Side-chain swaps in a minibinder against a LysR-family regulator

The target is a LysR-family transcriptional regulator from Burkholderiales, possibly just one domain of it. The modelled site combined a short strand with a helix near the C-terminus and the loop after it.

Target sequence: MRFDLESLRVFATVVEQGSIAEAAQTAHIVASAVSRRISELERDAGTPLFERHSRGVRPTAAGRTLYRHVRRIFEQFQQAEGELDEYTKGVRGHVRLSVNFTAMVYYLPQALQRFLSANSAIKIDLIEKTSDAVVRMVESGMVDFGICALTEPEPRLTCFPYQADRLFLIAPAHHRYAGCASLRFDDILDEDFVGMQDGASIHTLSQRAAAAAGRRLKLRIQVTSFEAVRNMVAAGLGIGLLPEIGIPDATPGLVKIRLDEPWVERSLQIVCRAPDALPAAARLLVGELLSTTPHRSTSG

The 83-residue starting minibinder: SKKKRKYNSPLLFIDVDGRTFYVNFNKKDGKSIFKIYNKKGKEKSFVEKDGDEDLYKDEAEKKAEKVVKQYLKDNPDDSDDDD

Co-folded model of the target and the binder:
């Protein structure tokens, strides 16, 4: 093997701490030994892995590449230990996840109730973010996994289908659109919009569709919740887009109108860097979430 | 209360012929349900089997391996490159 595990561990510590001196303290060796291991690793790699700065070191592009792989190697060691514990001790731990608004409000409460009832030794750290922020947090390792509506392919992530939804137009009940069975998006772009925040998939999709028509959204108000969109639209401040699950039947003051566009069909996805690198508790939660995903038919 | 682990939760990892599949195991309405995903997370198949008794992890893995092998036997043209 070209690289040895102890040198890779020292390397990762230096990346994380930005300091040879601090890495030496963590590894319980002298700073000159850390420097020697790094120099030997750079020689074996054939390229510098760090560059010097006034306040320490930071990784080169090659160093960042190696670090990404080294993190995965040590995560797999932790995964193996956790899987062995499943045979003797049962599953415990802390699951960190970020999810978009749709998943937070409409899907997670019931799934978490079932999961935590069966897994009392597991704790959940749950953060609501826009779909683009969910992807970034998963890629960086800030969370174990996420749930979001992808607007772009994510080839570095494993993406499981979770739930499907469809975006609908909402308008005030007496709006001229109230009698329409369906509309095309280009036909409504002269209206003022109440939209979701930047980074939300609804916002990204609607802006993209407007741009494809050579137009711009007249985005009057941006908010962070579906209730706020509904209330602003009901007050006559514009029209909006929401998934059907976010538009209760018979909502006073609103009309729901189908858009005849291919991009309104969305798939919520469960996203992670690699399922085999998930901690055991997170892997169990992913399994619970996938068990509620629609499939052909069930009796019952 | 039961001491056995519920087997409707874990995402199982199954390697067959150098390929990795993820299998979600679940129990519902007296049946065991196995959903098969490829390495990118794409759903490939789902299988219901009669019987919903609690399984140890290794028993669930053995059953999931059989399900994946049968899927590949039934779908000889399936490949990771088609995803």
């Amino acid at each position: 093997m070209r690289f040895d595990l102890e040198s890779l561990r020292v390397f990762a510590t230096v990346v994380e701490q930005g300091s040879i001196a601090e890495a030496a303290q963590t590894a319980h060796i002298v700073a000159s030994a850390v420097s020697r291991r790094i120099s030997e690793l750079e020689r074996d790699a054939g390229t510098p892995l760090f560059e010097r700065h006034s306040r320490g070191v930071r990784p080169t592009a090659a160093g960042r590449t190696l670090y990404r792989h080294v993190r995965r190697i040590f995560e797999q060691f932790q995964q193996a230990e956790g899987e062995l514990d499943e045979y003797t001790k049962g599953v415990r731990g802390h699951v960190r996840l970020s999810v978009n608004f749709t998943a937070m409000v409409y899907y997670l409460p019931q799934a978490l109730q079932r999961f935590l009832s069966a897994n009392s030794a597991i704790k959940i750290d749950l953060i609501e973010k826009t779909s683009d922020a969910v992807v970034r947090m998963v890629e960086s390792g800030m969370v174990d996994f996420g749930i979001c509506a992808l607007t772009e392919p994510e080839p570095r992530l494993t993406c499981f289908p979770y739930q499907a939804d469809r975006l609908f137009l909402i308008a005030p009940a007496h709006h001229r659109y109230a009698g329409c069975a369906s509309l095309r998006f280009d036909d409504i772009l002269d209206e003022d919009f109440v939209g979701m925040q930047d980074g939300a998939s609804i916002h990204t999709l609607s802006q993209r569709a407007a741009a494809a028509a050579g137009r711009r959204l007249k985005l009057r108000i941006q908010v962070t919740s579906f209730e706020a969109v509904r209330n602003m639209v009901a007050a006559g401040l514009g029209i909006g887009l929401l998934p059907e699950i976010g538009i209760p039947d018979a909502t006073p003051g609103l009309v729901k109108i189908r858009l005849d566009e291919p991009w309104v069909e969305r798939s919520l996805q469960i996203v992670c860097r690699a399922p085999d690198a998930l901690p055991a508790a997170a892997r169990l939660l992913v399994g619970e979430l996938l068990s509620t995903t629609p499939h052909r038919s069930t009796s019952g | 209360s039961k001491k056995k682990r519920k087997y409707n939760s874990p995402l199982l990892f199954i390697d067959v012929d150098g390929r990795t599949f993820y299998v979600n195991f679940n129990k519902k309405d007296g049946k065991s349900i196995f959903k098969i995903y490829n390495k990118k997370g794409k759903e490939k198949s789902f299988v219901e089997k009669d019987g919903d008794e609690d399984l140890y992890k290794d028993e669930a893995e053995k059953k999931a391996e059989k399900v994946v092998k049968q899927y590949l036997k039934d779908n000889p043209d399936d490949s990771d490159d088609d995803d």

Binding was never measured, so every structure and outcome here is a computed prediction. Each design was built on, and compared with, the best one so far, called the incumbent. Swapped residues always belong to the binder.

1. Swapping Asp29 to Ser left the ranking about the same. Neither residue made a steady target contact from this loop. Binder Ser9 picked up a hydrogen bond to target Ser291 without evident benefit, and the starting design remained the incumbent.

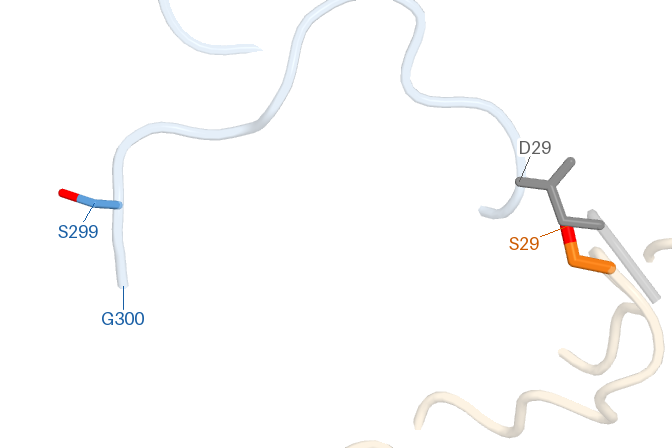
Asp29 to Ser with target Ser299 and Gly300, showing the old side chain in gray, the new one in orange and target residues in blue. Dashes in these pictures mark polar contacts in a single prediction; some don't hold up in repeat predictions, and the text doesn't count them.

2. Tyr22 to Ile, in the second strand, gave a large predicted loss and was dropped. The tyrosine had rested against target Phe160 and Pro275, whereas the isoleucine design could not be placed on the target with confidence. A short, branched side chain probably could not cover those two rings as a broad aromatic one did.

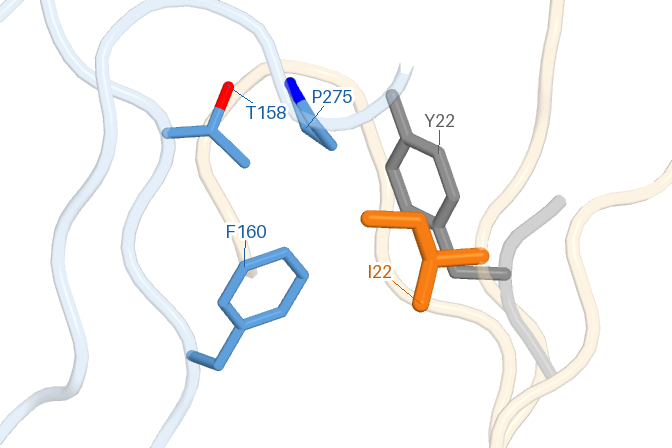
Tyr22 to Ile, with target Thr158, Phe160 and Pro275.

3. The design pairing Leu11 to Ile with Lys39 to Thr ranked far worse, so neither swap was kept. In the first strand, Leu11 had packed against target Phe160 and made a backbone hydrogen bond to Arg283. Ile11 lacked that bond but touched target Phe160, Val286 and Leu290. In a loop, Thr39 made a backbone hydrogen bond to target Thr158, which Lys39 had only grazed. These contacts did not explain so large a drop, and neither swap could be blamed individually.

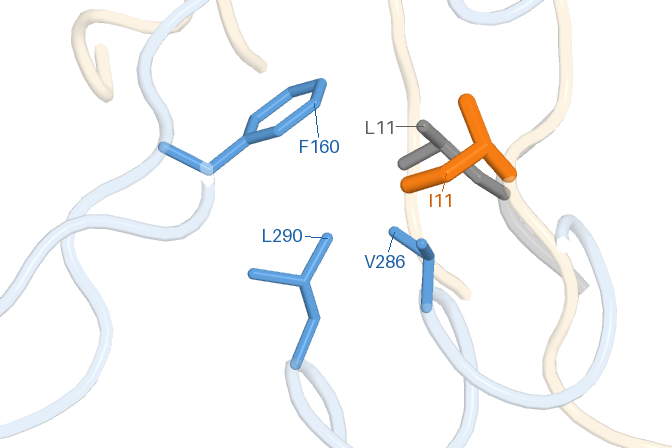
Leu11 to Ile, with the old binder laid onto the new pose beside target Phe160, Val286 and Leu290.

4. Phe46 to Tyr, in the fourth strand, was predicted to leave binding essentially unchanged. Phenylalanine had lain against target His295 and Arg296, while tyrosine touched only His295. Either ring seemed adequate beside the histidine, and the incumbent stood.

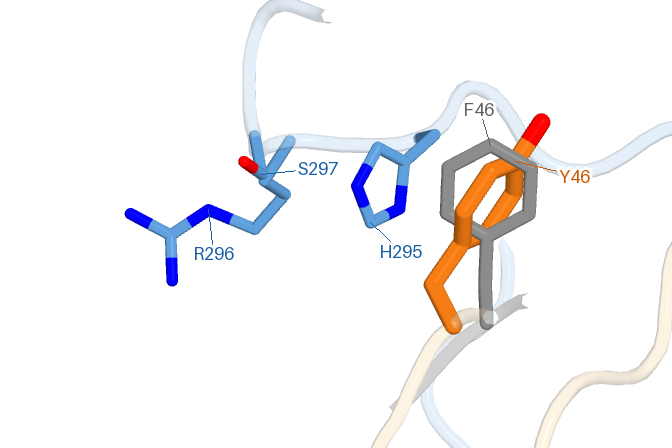
Phe46 to Tyr, with target His295, Arg296 and Ser297.

5. Lys35 to Arg, in the third strand, was predicted to strengthen binding, making this design the incumbent. Lysine had hydrogen-bonded to the backbone of target Leu290 and Thr293 and leaned on His295. Arginine concentrated on Thr293, both bonding to its backbone and packing against it. Its flat guanidinium group, rich in hydrogen-bond donors, may have suited that loop better, although the contacts alone did not make the advantage obvious.

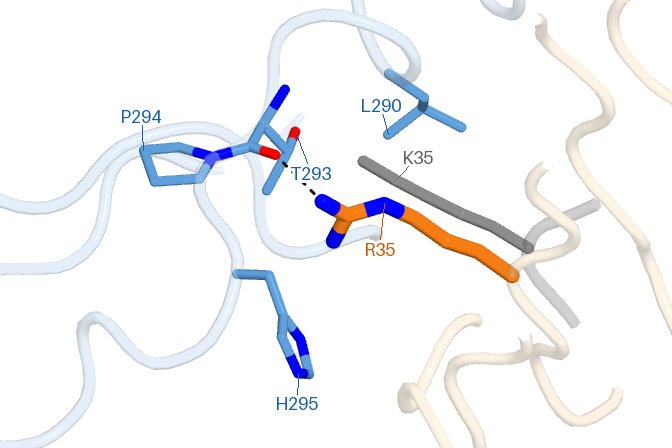
Lys35 to Arg, with target Leu290, Thr293, Pro294 and His295.

6. Phe13 to Ile together with Phe46 to Tyr ranked better, and both were carried forward. In the first strand, Ile13 kept the phenylalanine's contacts with target Asp276 and Arg283 but gave up Pro275. Position 46 stayed against target His295, and binder Leu11 gained packing on target Phe160 relative to the incumbent. Since Tyr46 alone had been neutral in design 4, Ile13 was the likelier contributor, perhaps because a smaller residue let the strand settle. It was never tested alone, however.

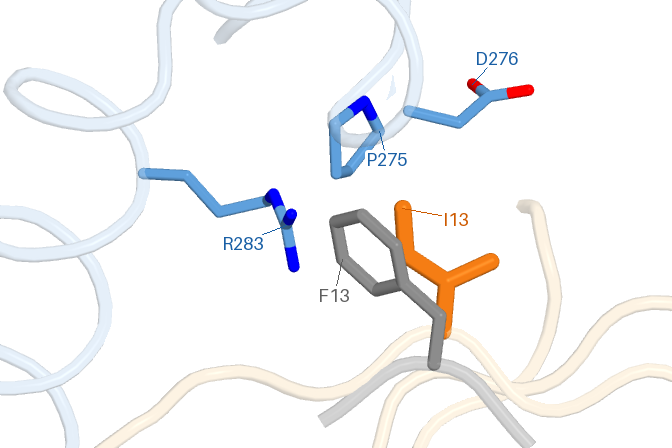
Phe13 to Ile, with target Pro275, Asp276 and Arg283.

7. Pro10 to Leu brought a predicted gain and joined the incumbent. Neither residue did much directly: proline brushed target Gly287, and leucine brushed Leu284. Elsewhere, binder Arg5 gained a hydrogen bond to target Asn119, while binder Tyr7 and Tyr22 gained packing on target Leu284 and Thr158, respectively. Binder Asn24 lost its bond to the backbone of target Ser291. Proline restricts the backbone, so replacing it here may have let the first strand and the preceding loop sit more favorably.

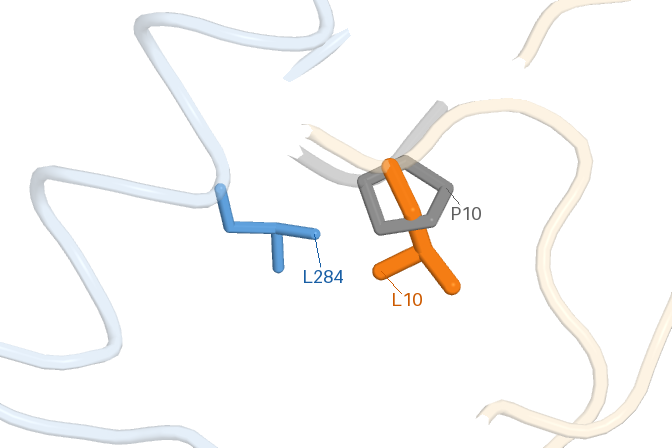
Pro10 to Leu, with target Leu284.

8. With Tyr37 to Val, in the third strand, the design was expected to be a much weaker binder and was set aside. Tyrosine had spanned target Phe160 and Leu290, but valine reached only Phe160. Binder Leu11 also lost contact with target Val286, binder Asn24 stopped packing on target Gly287, and binder Arg35 lost its bond to target Thr293. New backbone bonds from binder Lys39 and Gly41 to target Cys159 did not compensate. The large ring had probably helped seat the binder across both the target's strand and its helix.

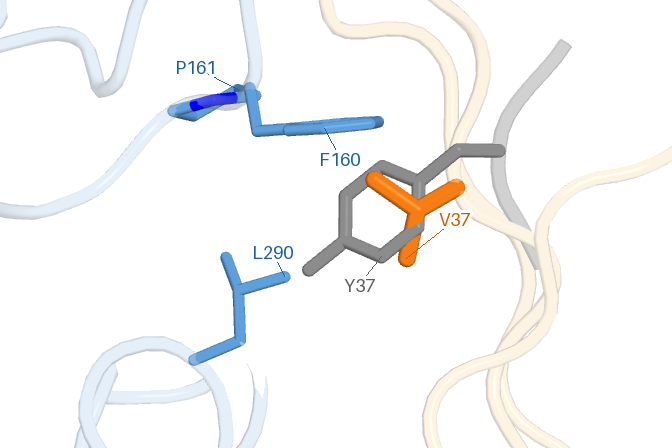
Tyr37 to Val, with target Phe160, Pro161 and Leu290.

9. Val67 to Ile made no real difference to the ranking and was not retained. This position in the binder's helix had no lasting target contact with either residue, which fitted a neutral result for a conservative swap.

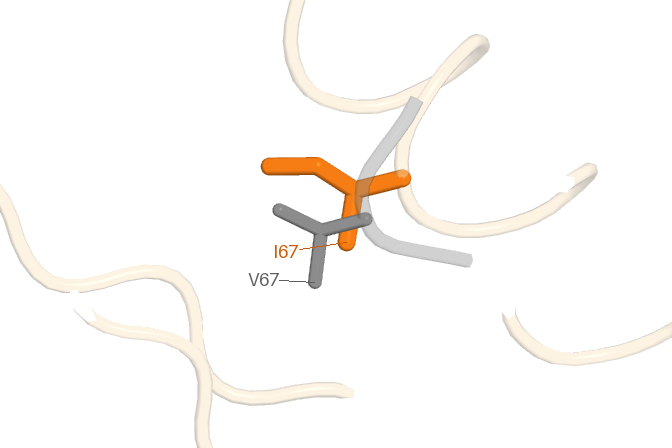
Val67 to Ile, with no target residue close enough to draw.

10. Combining Ile13 to Pro with Ser32 to His produced a design about level with the incumbent, which stayed. Proline kept the contact with target Asp276 and added Arg283, while binder Tyr22 lost target Thr158. Position 32, in the third strand, had no steady target contact in either form. Proline often disrupts strands, but it appeared to be tolerated at position 13.

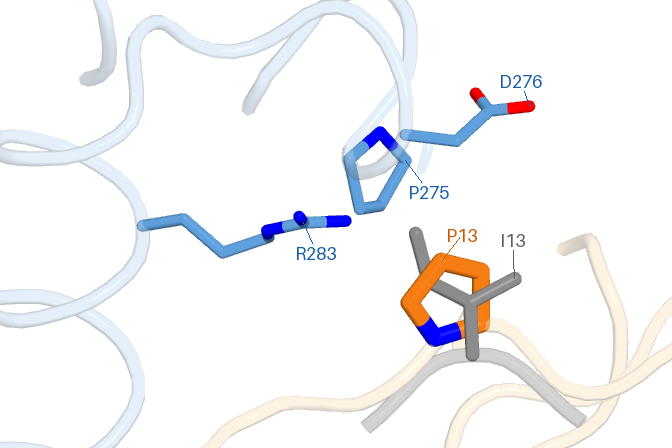
Ile13 to Pro, with target Pro275, Asp276 and Arg283.

11. Arg35 to Phe plus Tyr37 to Glu was predicted to weaken binding greatly, and both were discarded. Arginine had bonded to the backbone of target Thr293, and tyrosine had covered target Phe160 and Leu290. No reliable binding arrangement emerged for the new design. Phenylalanine's side chain cannot donate that bond, and a carboxylate is a poor partner for a hydrophobic patch, so either swap or both could have been responsible.

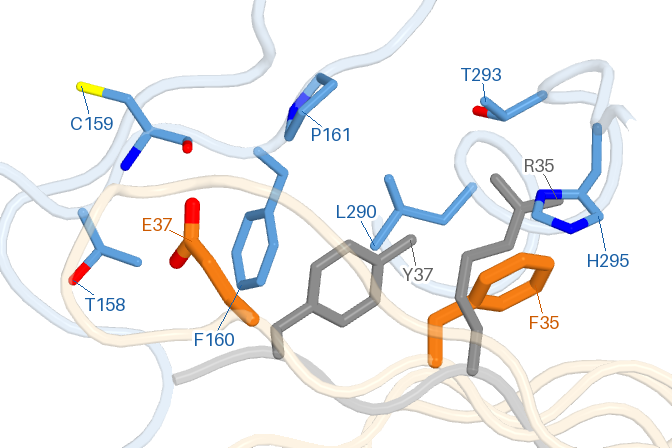
Arg35 to Phe and Tyr37 to Glu, laid onto the earlier design's pose, with target residues including Phe160, Leu290 and Thr293.

12. On its own, Arg35 to Glu ranked worse, so arginine stayed. Glutamate left target Thr293 and instead hydrogen-bonded to and packed against His295, while binder Ser9 and Asn24 gained bonds to target Ser291. Unlike lysine or arginine, a carboxylate cannot donate a hydrogen bond to a backbone carbonyl, and the new contacts were apparently no substitute.

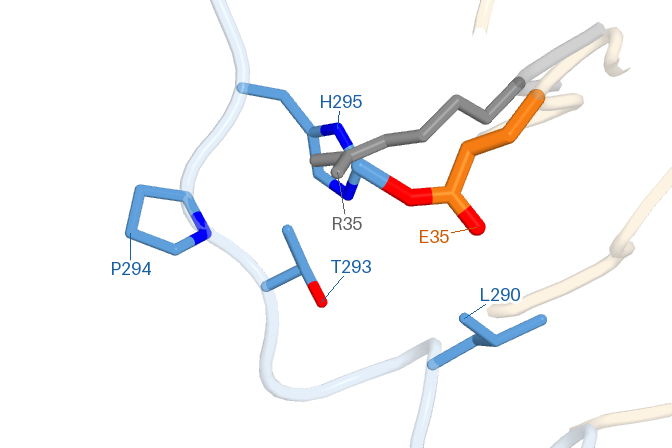
Arg35 to Glu, with target Leu290, Thr293, Pro294 and His295.

13. Asn24 to Leu with Tyr46 to Phe gave neither a predicted gain nor a loss, leaving the incumbent in place. In the second strand, leucine preserved asparagine's packing on target Gly287 and Leu290 without its hydrogen bond to the Gly287 backbone. Phe46 still met target His295, though binder Tyr37 slipped off target Leu290. Unless the swaps offset each other, neither that hydrogen bond nor the Tyr46 hydroxyl mattered much.

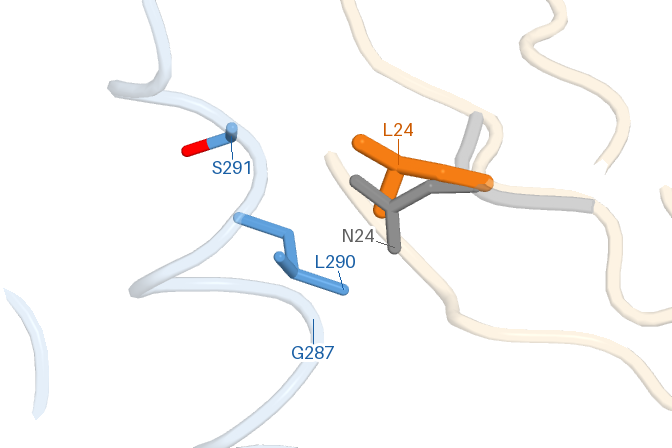
Asn24 to Leu, with target Gly287, Leu290 and Ser291.

14. Asp15 to Glu and Asn26 to Phe together ranked about the same as the incumbent and were not adopted. Neither acid engaged the target steadily from the first strand. In the second, Phe26 rested on target Ser291 as asparagine had, while binder Asn24 lost its packing on target Leu290. A small polar serine presumably offered the added ring little to bury.

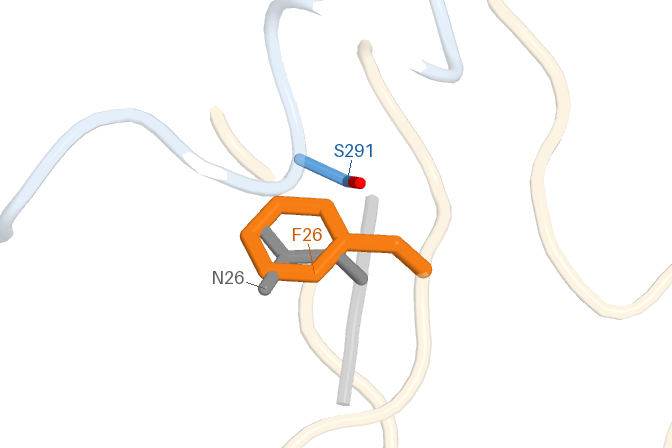
Asn26 to Phe, with target Ser291.

The best overall was design 7, which ranked far better than the start and carried Pro10 to Leu, Phe13 to Ile, Lys35 to Arg and Phe46 to Tyr. Its interface was predicted with confidence.

Final sequence: SKKKRKYNSLLLIIDVDGRTFYVNFNKKDGKSIFRIYNKKGKEKSYVEKDGDEDLYKDEAEKKAEKVVKQYLKDNPDDSDDDD

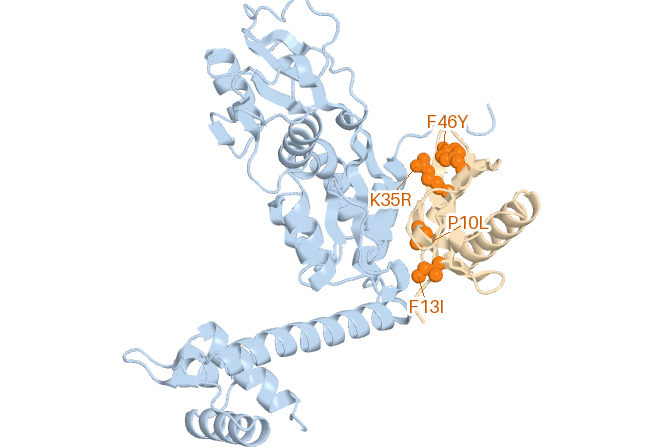
The whole final complex, with the target in pale blue, the binder in pale orange and side chains that differ from the start as orange spheres.

For this target, the predictions favored large aromatic residues at binder positions 22 and 37, where tyrosines shared target Phe160 and extended to Pro275 and Leu290, respectively. Binder Leu11 packed into the same patch. Position 35 did best with a long, positively charged donor to the backbone of target Thr293, with arginine ahead of lysine. Leucine was preferred over proline at 10, a compact residue probably suited 13, and either phenylalanine or tyrosine served at 46. Binder Lys40 paired backbones with target Cys159, and binder Lys57 formed a salt bridge with target Glu86, but neither was varied.

The predictions argued against short, branched residues at 22 or 37 and an acid at 35, as well as the pairs Ile11 with Thr39 and Phe35 with Glu37. Designs with swaps at 15, 24, 26, 29, 32 and 67 showed little change in predicted binding.